The target is a transcriptional regulator of the Lrp/AsnC family. Its site combines a helical surface with an adjoining strand, whose backbone can pair with a strand from a binder. The starting design is a 63-residue minibinder that faces this site mainly with its first helix and second strand.

Target sequence: MQSGNDSRMRAFILVHARPGKASGLAEQIRKIRGITAADAVTGDYDIIAVCEVADVKALGDLILDGLHRVEGIDKTSTCIVVG

Starting binder sequence: SRRVYILRASAERGSPADRDFYDAVHDVYEANPNIASVIITNPLRPDGDRTRVTSEARIVVNQ

The two are predicted to dock like this:
């Protein structure tokens, strides 16, 4: 909306799923407002999501009101983009 | 040199204290111009107490 506020925060959210719960999880995560991508991956985490939010407070809202409501998520680790 | 801020909270999920954690992270982030890293960890369901979360933020600031 306000184009003069183009300094939005981007973050990568690493998602670990409970055993047997990873299927379809990326699709559910993609539906959360603020999530711009979510993909199942190999490695220690099951999904990597990307979000764009206004600031850290909005990031908190996305985590608390969005991600925490998704069944099957065991842990998240959120890395804010700095460069 | 670097400064490292560690913020931790344990609170009922969605409570005011849970949101206070993110307000605190926001304040550190906004007060420091040379952020090198911010990592926020939220174990959501590691045990039998599914209503309580322990959150940690590790913020590294370059000088």
């Amino acid at each position: 909306m306000q184009s003069g506020n183009d300094s939005r925060m981007r973050a990568f959210i690493l998602v670990h799923a409970r055993p047997g719960k990873a299927s379809g999880l990326a699709e559910q995560i993609r539906k959360i407002r603020g999530i711009t991508a979510a993909d199942a991956v190999t490695g220690d985490y099951d999904i990597i999501a990307v979000c764009e939010v206004a600031d850290v407070k909005a990031l908190g809202d996305l985590i608390l009101d969005g991600l925490h409501r998704v069944e099957g998520i065991d842990k998240t680790s959120t890395c804010i983009v700095v460069g | 040199s670097r400064r490292v801020y560690i913020l931790r909270a344990s609170a009922e999920r969605g409570s005011p204290a849970d949101r206070d954690f993110y307000d605190a992270v926001h304040d550190v982030y906004e007060a420091n111009p040379n952020i090198a890293s911010v990592i926020i960890t939220n174990p959501l369901r590691p045990d039998g107490d599914r209503t309580r979360v322990t959150s940690e933020a590790r913020i590294v600031v370059n000088q």

All structures and outcomes here are computed predictions rather than measurements. Each trial makes one or more replacements in the baseline, the best binder so far, and is compared with it.

Q: Binder V38, in the second strand, rests against target I80 and shares a backbone hydrogen bond with it. Is the V38Y variant predicted to bind the target more strongly?

A: No, it is predicted to bind far more weakly, and V38 stays. The tyrosine keeps both interactions and reaches target V56, while binder D23 gains a salt bridge to target K57. These added contacts do not explain the loss, though the ring may be too bulky to sit comfortably here.

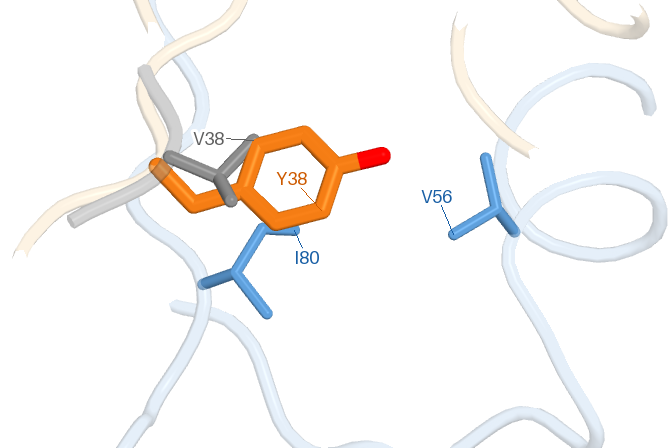
V38Y beside target V56 and I80, with the old side chain in gray, the new one in orange and target residues in blue. Throughout, dashed lines are the polar contacts of just the one model drawn; a bond that most other predictions lack is treated as absent in the text.

Q: Binder R45, late in the second strand, makes a backbone hydrogen bond with target D74. Does R45E cost us anything in predicted binding?

A: No cost; predicted binding holds, and the baseline is unchanged. The glutamate has no consistent contact with the target, which suggests that this end of the pairing contributes little.

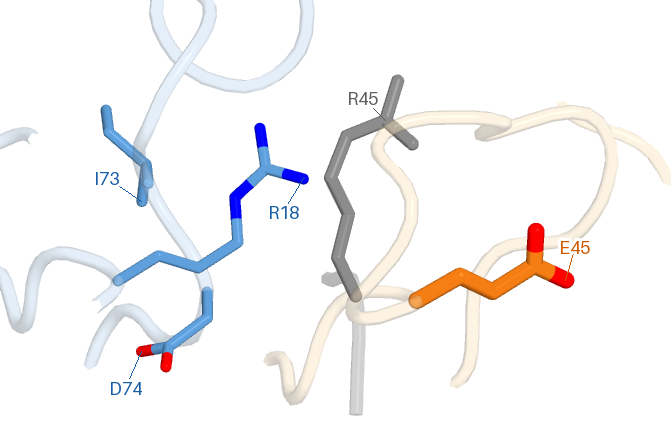
R45E with target R18, I73 and D74.

Q: Binder Y22, in the first helix, lies against target G60, I63 and L64. What does Y22I do to predicted affinity?

A: It leaves it about the same, so Y22 is kept. Of those three partners, isoleucine reaches only G60. Binder D23 gains a salt bridge to target K57 and binder I39 meets target C79, while binder N42 loses a hydrogen bond to target T76. Such shifts may offset one another.

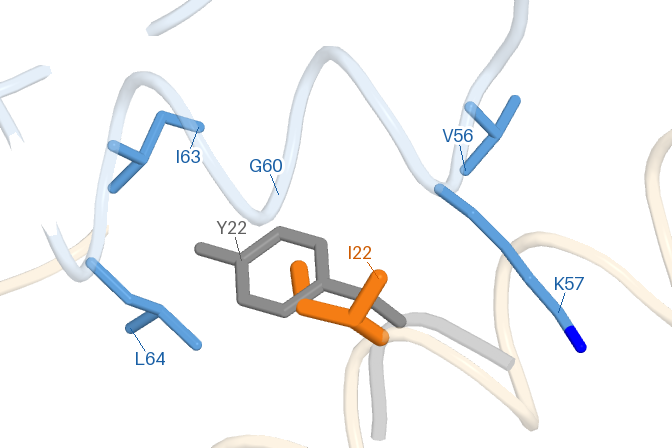
Y22I with target V56, K57, G60, I63 and L64.

Q: Binder V38 sits against target I80, and binder T41, on the same strand, touches target K75. With V38I and T41Q together, in which direction does predicted binding move, if at all?

A: Downward: predicted binding deteriorates, and neither replacement is kept. Isoleucine preserves the contacts with target I80, the glutamine lies against target S77, and binder R19 no longer touches target L64. The larger side chains may disturb the fit, but their effects cannot be separated.

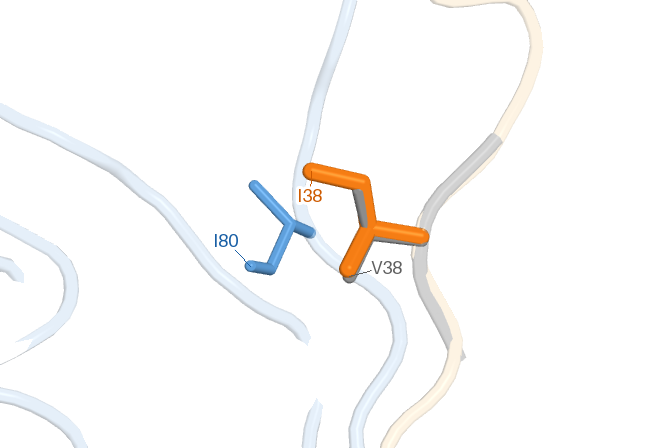
V38I with target I80.

Q: Binder I40, in the second strand, pairs its backbone with target T78, while binder R50, in the third, sits near the similarly charged target R18. What do I40Y and R50D together do to modelled affinity?

A: They lower it, and the baseline stands. The tyrosine keeps the pairing and contacts target L59, I63 and T78, and the aspartate forms a salt bridge with target R18. However, binder V25 and H26 lose touch with target V56 and D55, respectively. The ring may nudge the binder's helix aside, although neither replacement is tested alone.

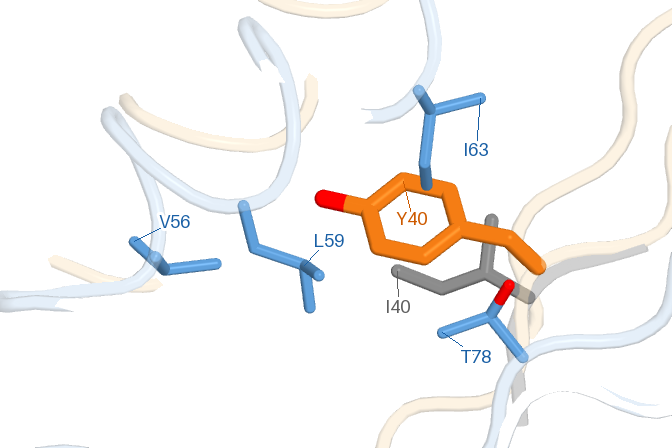
I40Y with target V56, L59, I63 and T78.

Q: Binder I40 meets target T78 through a backbone hydrogen bond. Is the I40N variant predicted to bind more strongly?

A: No, it is expected to bind far more weakly, so I40 remains. The bond to target T78 disappears, and the asparagine only grazes target T76 and S77. Isoleucine is hydrophobic and favors an extended strand, whereas asparagine is polar and a poor strand former, so the side chain probably helps hold the backbone in place.

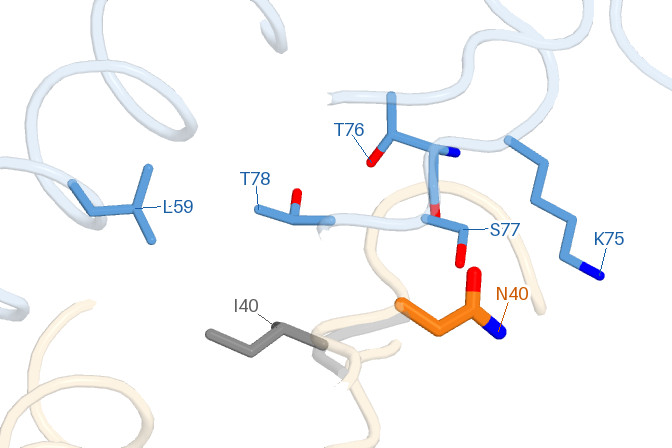
I40N with target L59, K75, T76, S77 and T78.

Q: On the second strand, binder I39 brushes target S77, T78 and C79, and binder N42 has both a backbone pairing and a further hydrogen bond with target T76. Do I39K and N42L cost us anything in predicted binding?

A: Yes, predicted binding weakens, and both are dropped. The lysine makes the same faint contacts, while the leucine keeps only the backbone bond. Losing the other hydrogen bond could matter, but the lysine may also contribute.

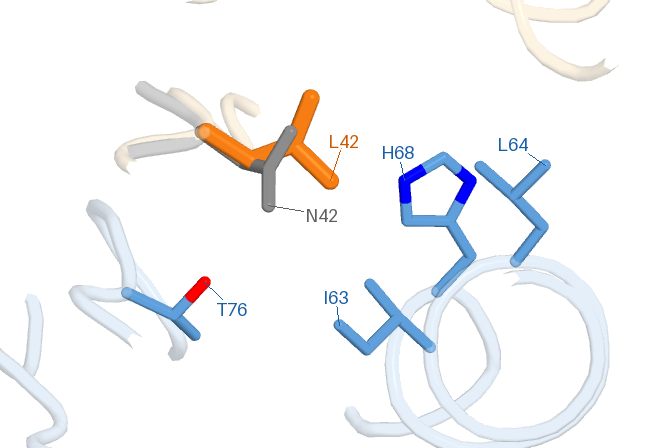
N42L with target I63, L64, H68 and T76.

Q: The ring of binder Y22 covers G60, I63 and L64 on the target's helix. What does Y22F do to predicted affinity?

A: It raises it, and Y22F joins the baseline. Phenylalanine retains all three contacts. Elsewhere, binder N42 loses its extra hydrogen bond to target T76, and binder R50 is no longer near target R18. This nonpolar patch probably prefers a ring without a hydroxyl. Isoleucine also lacks the hydroxyl but covers less of the patch, which may be why it brings no gain.

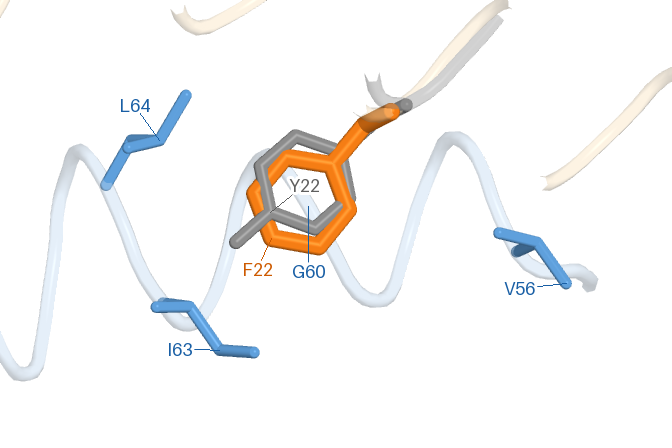
Y22F with target V56, G60, I63 and L64.

Q: Binder Y29, farther along the helix, touches target M9 and V56. For Y29V, what is the direction of any change in computed binding?

A: There is no clear change, and Y29 is retained. Valine keeps target V56 but loses M9, while binder R45 comes against target R18 despite their like charges. The reach of the ring seems dispensable here.

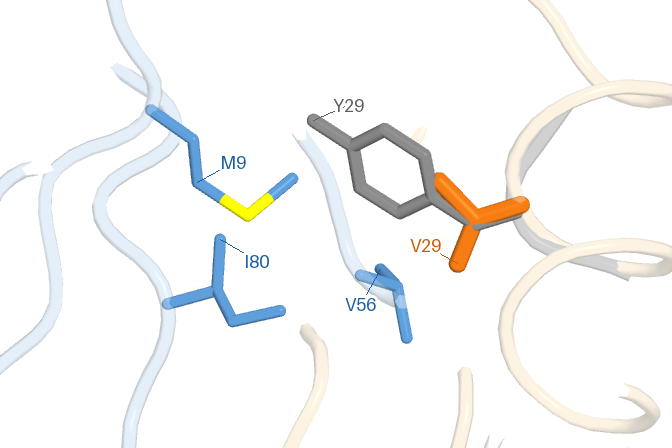
Y29V with target M9, V56 and I80.

Q: In the current baseline, binder R45 only skims target R18. What does R45P do to modelled affinity?

A: It leaves it essentially unchanged, and the replacement is not adopted. The backbones of the proline and binder L44 both hydrogen-bond to target R18, but L44 stops resting against target D74, and binder D47 approaches the similarly charged target E71. As with glutamate, the position appears tolerant.

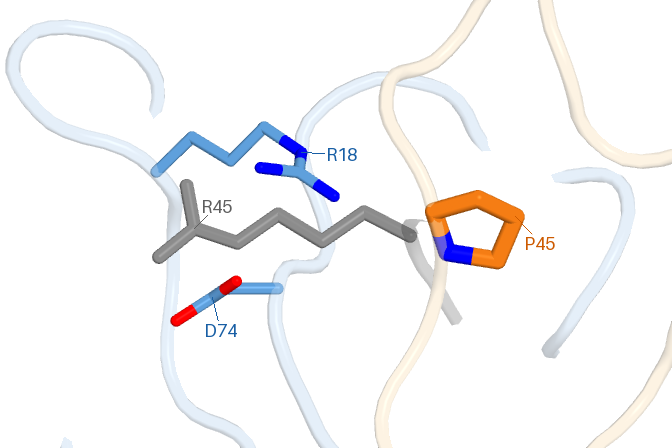
R45P with target R18 and D74.

Q: Binder T51, in the third strand, has no lasting contact with the target. Is the T51I variant predicted to bind more strongly?

A: Yes, it is predicted to bind more strongly, and T51I is carried forward. The isoleucine also stays clear of the target. Binder D23 gains a salt bridge to target K57, while binder H26 and T41 lose contact with target D55 and K75, respectively. The contacts offer no clear explanation, though isoleucine may steady the binder's own fold.

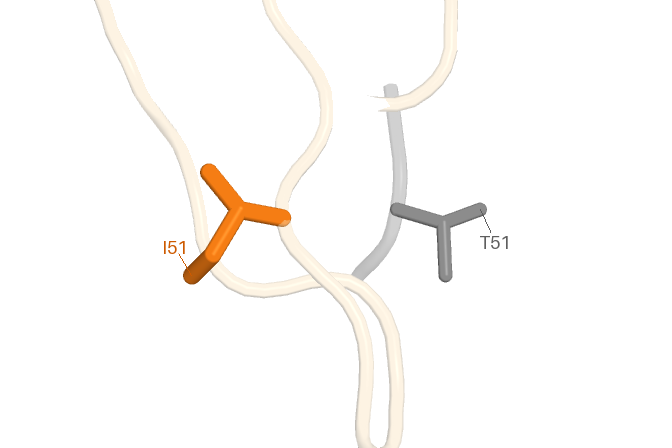
T51I, with the old binder laid onto the new pose and no target residue close enough to be drawn.

Q: Binder I35, in the loop before the second strand, lightly touches target V82. Does I35L cost us anything in predicted binding?

A: Yes, the predicted loss is large, and I35 stays. Leucine grazes the same residue, and the salt bridge from binder D23 to target K57 is lost. That seems too little to explain the drop, so the shape of isoleucine may matter for positioning the loop.

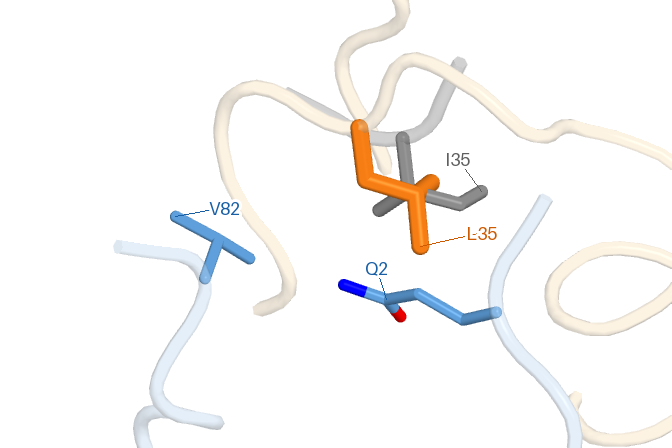
I35L with target Q2 and V82.

Q: Binder D18, early in the helix, lies against target L64, while binder N42 now touches target H68 and pairs with the backbone of target T76. What do D18L and N42Q together do to predicted affinity?

A: They raise it, and both enter the baseline. Each new residue keeps its predecessor's contacts. Binder H26 regains target D55 and binder L44 meets target K75, although binder D23 loses its salt bridge. Leucine is plausibly a better neighbor than a charged aspartate for target L64, but the gain can only be assigned to the pair.

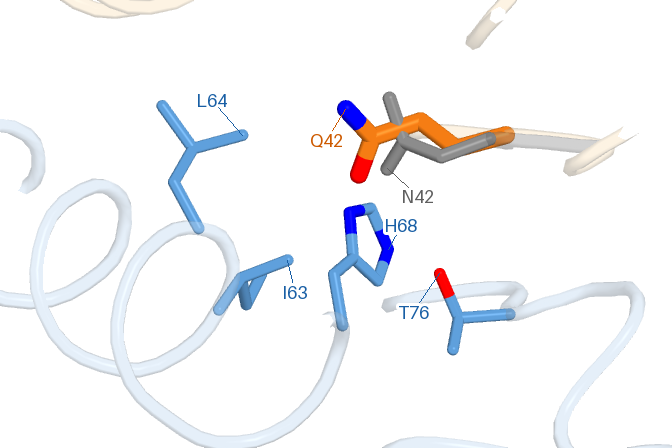
N42Q with target I63, L64, H68 and T76.

Q: Binder P43, in the second strand, makes glancing contact with target D74 and K75. For P43D, which way does computed binding move, if at all?

A: It shows no clear movement, so the baseline stands. The aspartate just brushes target D74. Nearby, binder T41 meets target S77, and binder Q42 touches target I63 and hydrogen-bonds to target H68, while binder L44 loses target K75. These local adjustments apparently add up to little.

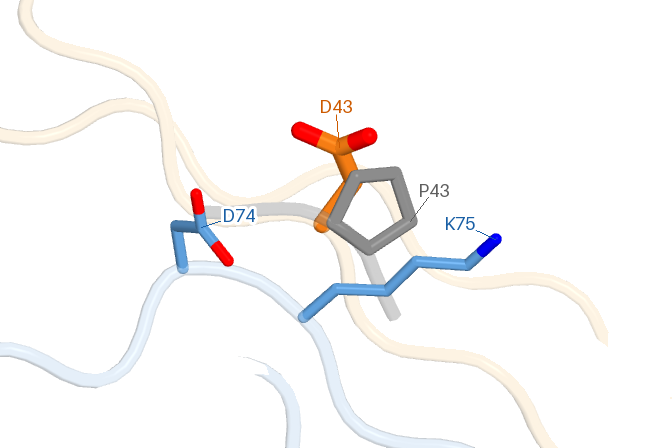
P43D with target D74 and K75.

Q: Binder L18 rests on target L64, and binder I40 pairs with the backbone of target T78. What do L18I and I40Y together do to modelled affinity?

A: They lower it sharply, and neither is kept. The new isoleucine still touches target L64. The tyrosine keeps the pairing, contacts target L59, T78 and I80, and adds a backbone hydrogen bond to target S77, but binder H26 and L44 lose target D55 and K75, respectively. Both trials containing I40Y fare worse, which points to crowding by the ring without proving it.

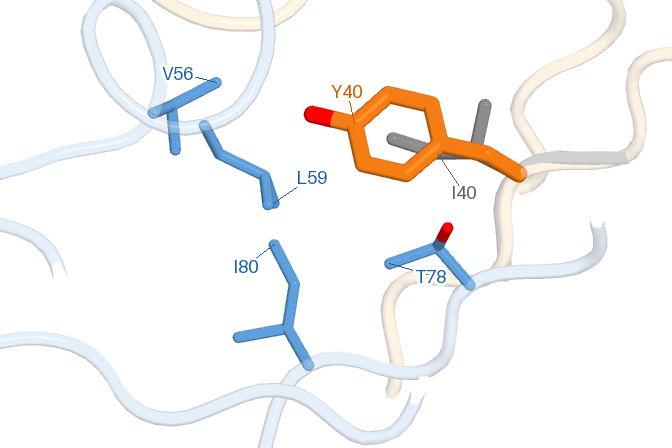
I40Y with target V56, L59, T78 and I80.

Q: Binder I39 has only light contact with target S77, T78 and C79. Is the I39T variant predicted to bind more strongly?

A: No, its predicted binding is comparable, and I39 remains. Threonine skims the same three residues, suggesting that a fully hydrophobic side chain is unnecessary here.

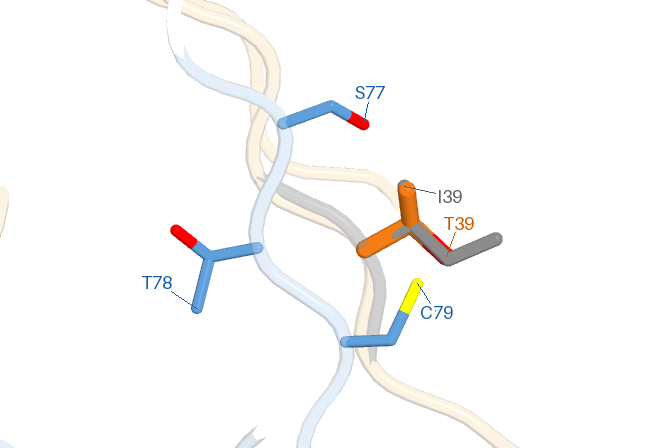
I39T with target S77, T78 and C79.

Q: Binder R13, in a loop, hydrogen-bonds to the backbone of target H68 and lies against both H68 and the similarly charged target R69. Binder V38 sits on target I80. Do R13Y and V38H cost us anything in predicted binding?

A: Yes, predicted binding falls steeply, and both are discarded. The tyrosine touches target L64 and H68 and hydrogen-bonds to target R69 and the L64 backbone. The histidine keeps valine's contacts, while binder H26 and L44 again lose target D55 and K75. A poor fit at binder position 38 would agree with the earlier trials, but R13Y may share the responsibility.

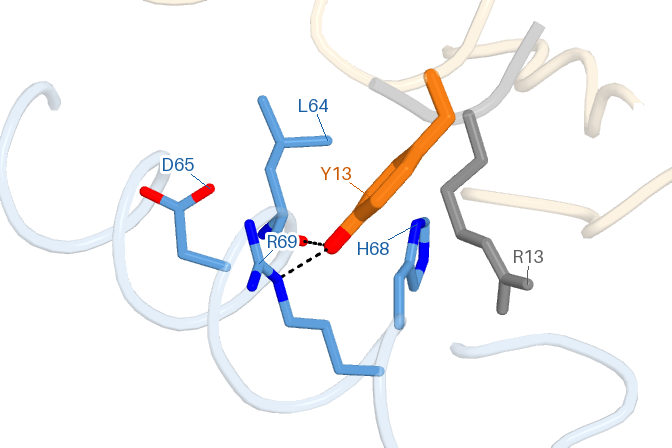
R13Y with target L64, D65, H68 and R69.

Q: Binder I39 still just grazes target S77, T78 and C79. What does I39N do to predicted affinity?

A: It leaves it much as it is, and the baseline is unchanged. Asparagine faintly touches target T78 and C79. The same replacement is very costly at neighboring binder position 40, probably because adjacent side chains in a strand point in opposite directions and so have different surroundings.

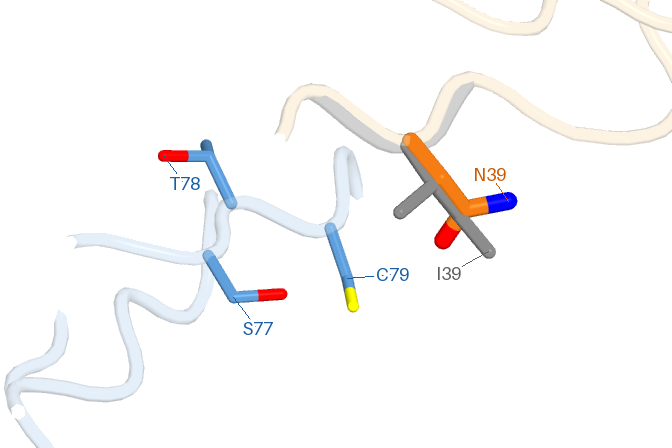
I39N with target S77, T78 and C79.

The best design overall carries D18L, Y22F, N42Q and T51I. It is predicted to bind far better than the starting design, and its interface is modelled with confidence.

Final binder sequence: SRRVYILRASAERGSPALRDFFDAVHDVYEANPNIASVIITQPLRPDGDRIRVTSEARIVVNQ

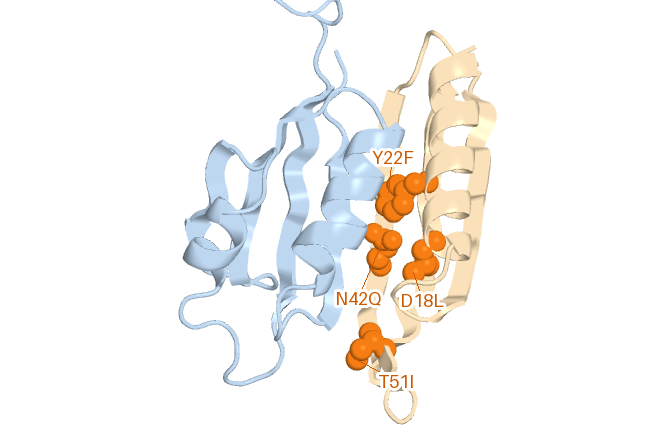
The whole final complex, with the target in pale blue, the binder in pale orange and the side chains that differ from the start as orange spheres.

For this target, the predictions favor a binder strand that pairs through its backbone, with binder V38, I40, Q42 and L44 opposite target I80, T78, T76 and D74, respectively. Branched hydrophobic side chains fare best at the first two positions, specifically valine at 38 and isoleucine at 40. They also favor a largely nonpolar helix face, with binder F22 over target G60, I63 and L64, and binder L18 against target L64, although L18 is supported only together with the polar Q42. Binder R19 adds salt bridges to target D61 and D65, binder V25 and H26 cover target V56, and binder R13 meets target H68, but none of these is varied alone. Isoleucine is preferred at binder positions 35 and 51 despite little or no target contact, while positions 29, 39, 43 and 45 tolerate the single replacements tried.

The predictions argue against larger side chains at binder position 38, asparagine and probably tyrosine at 40, leucine at 35, and the combination of I39K with N42L. They favor preserving the fit of the strand and helix over simply adding contacts.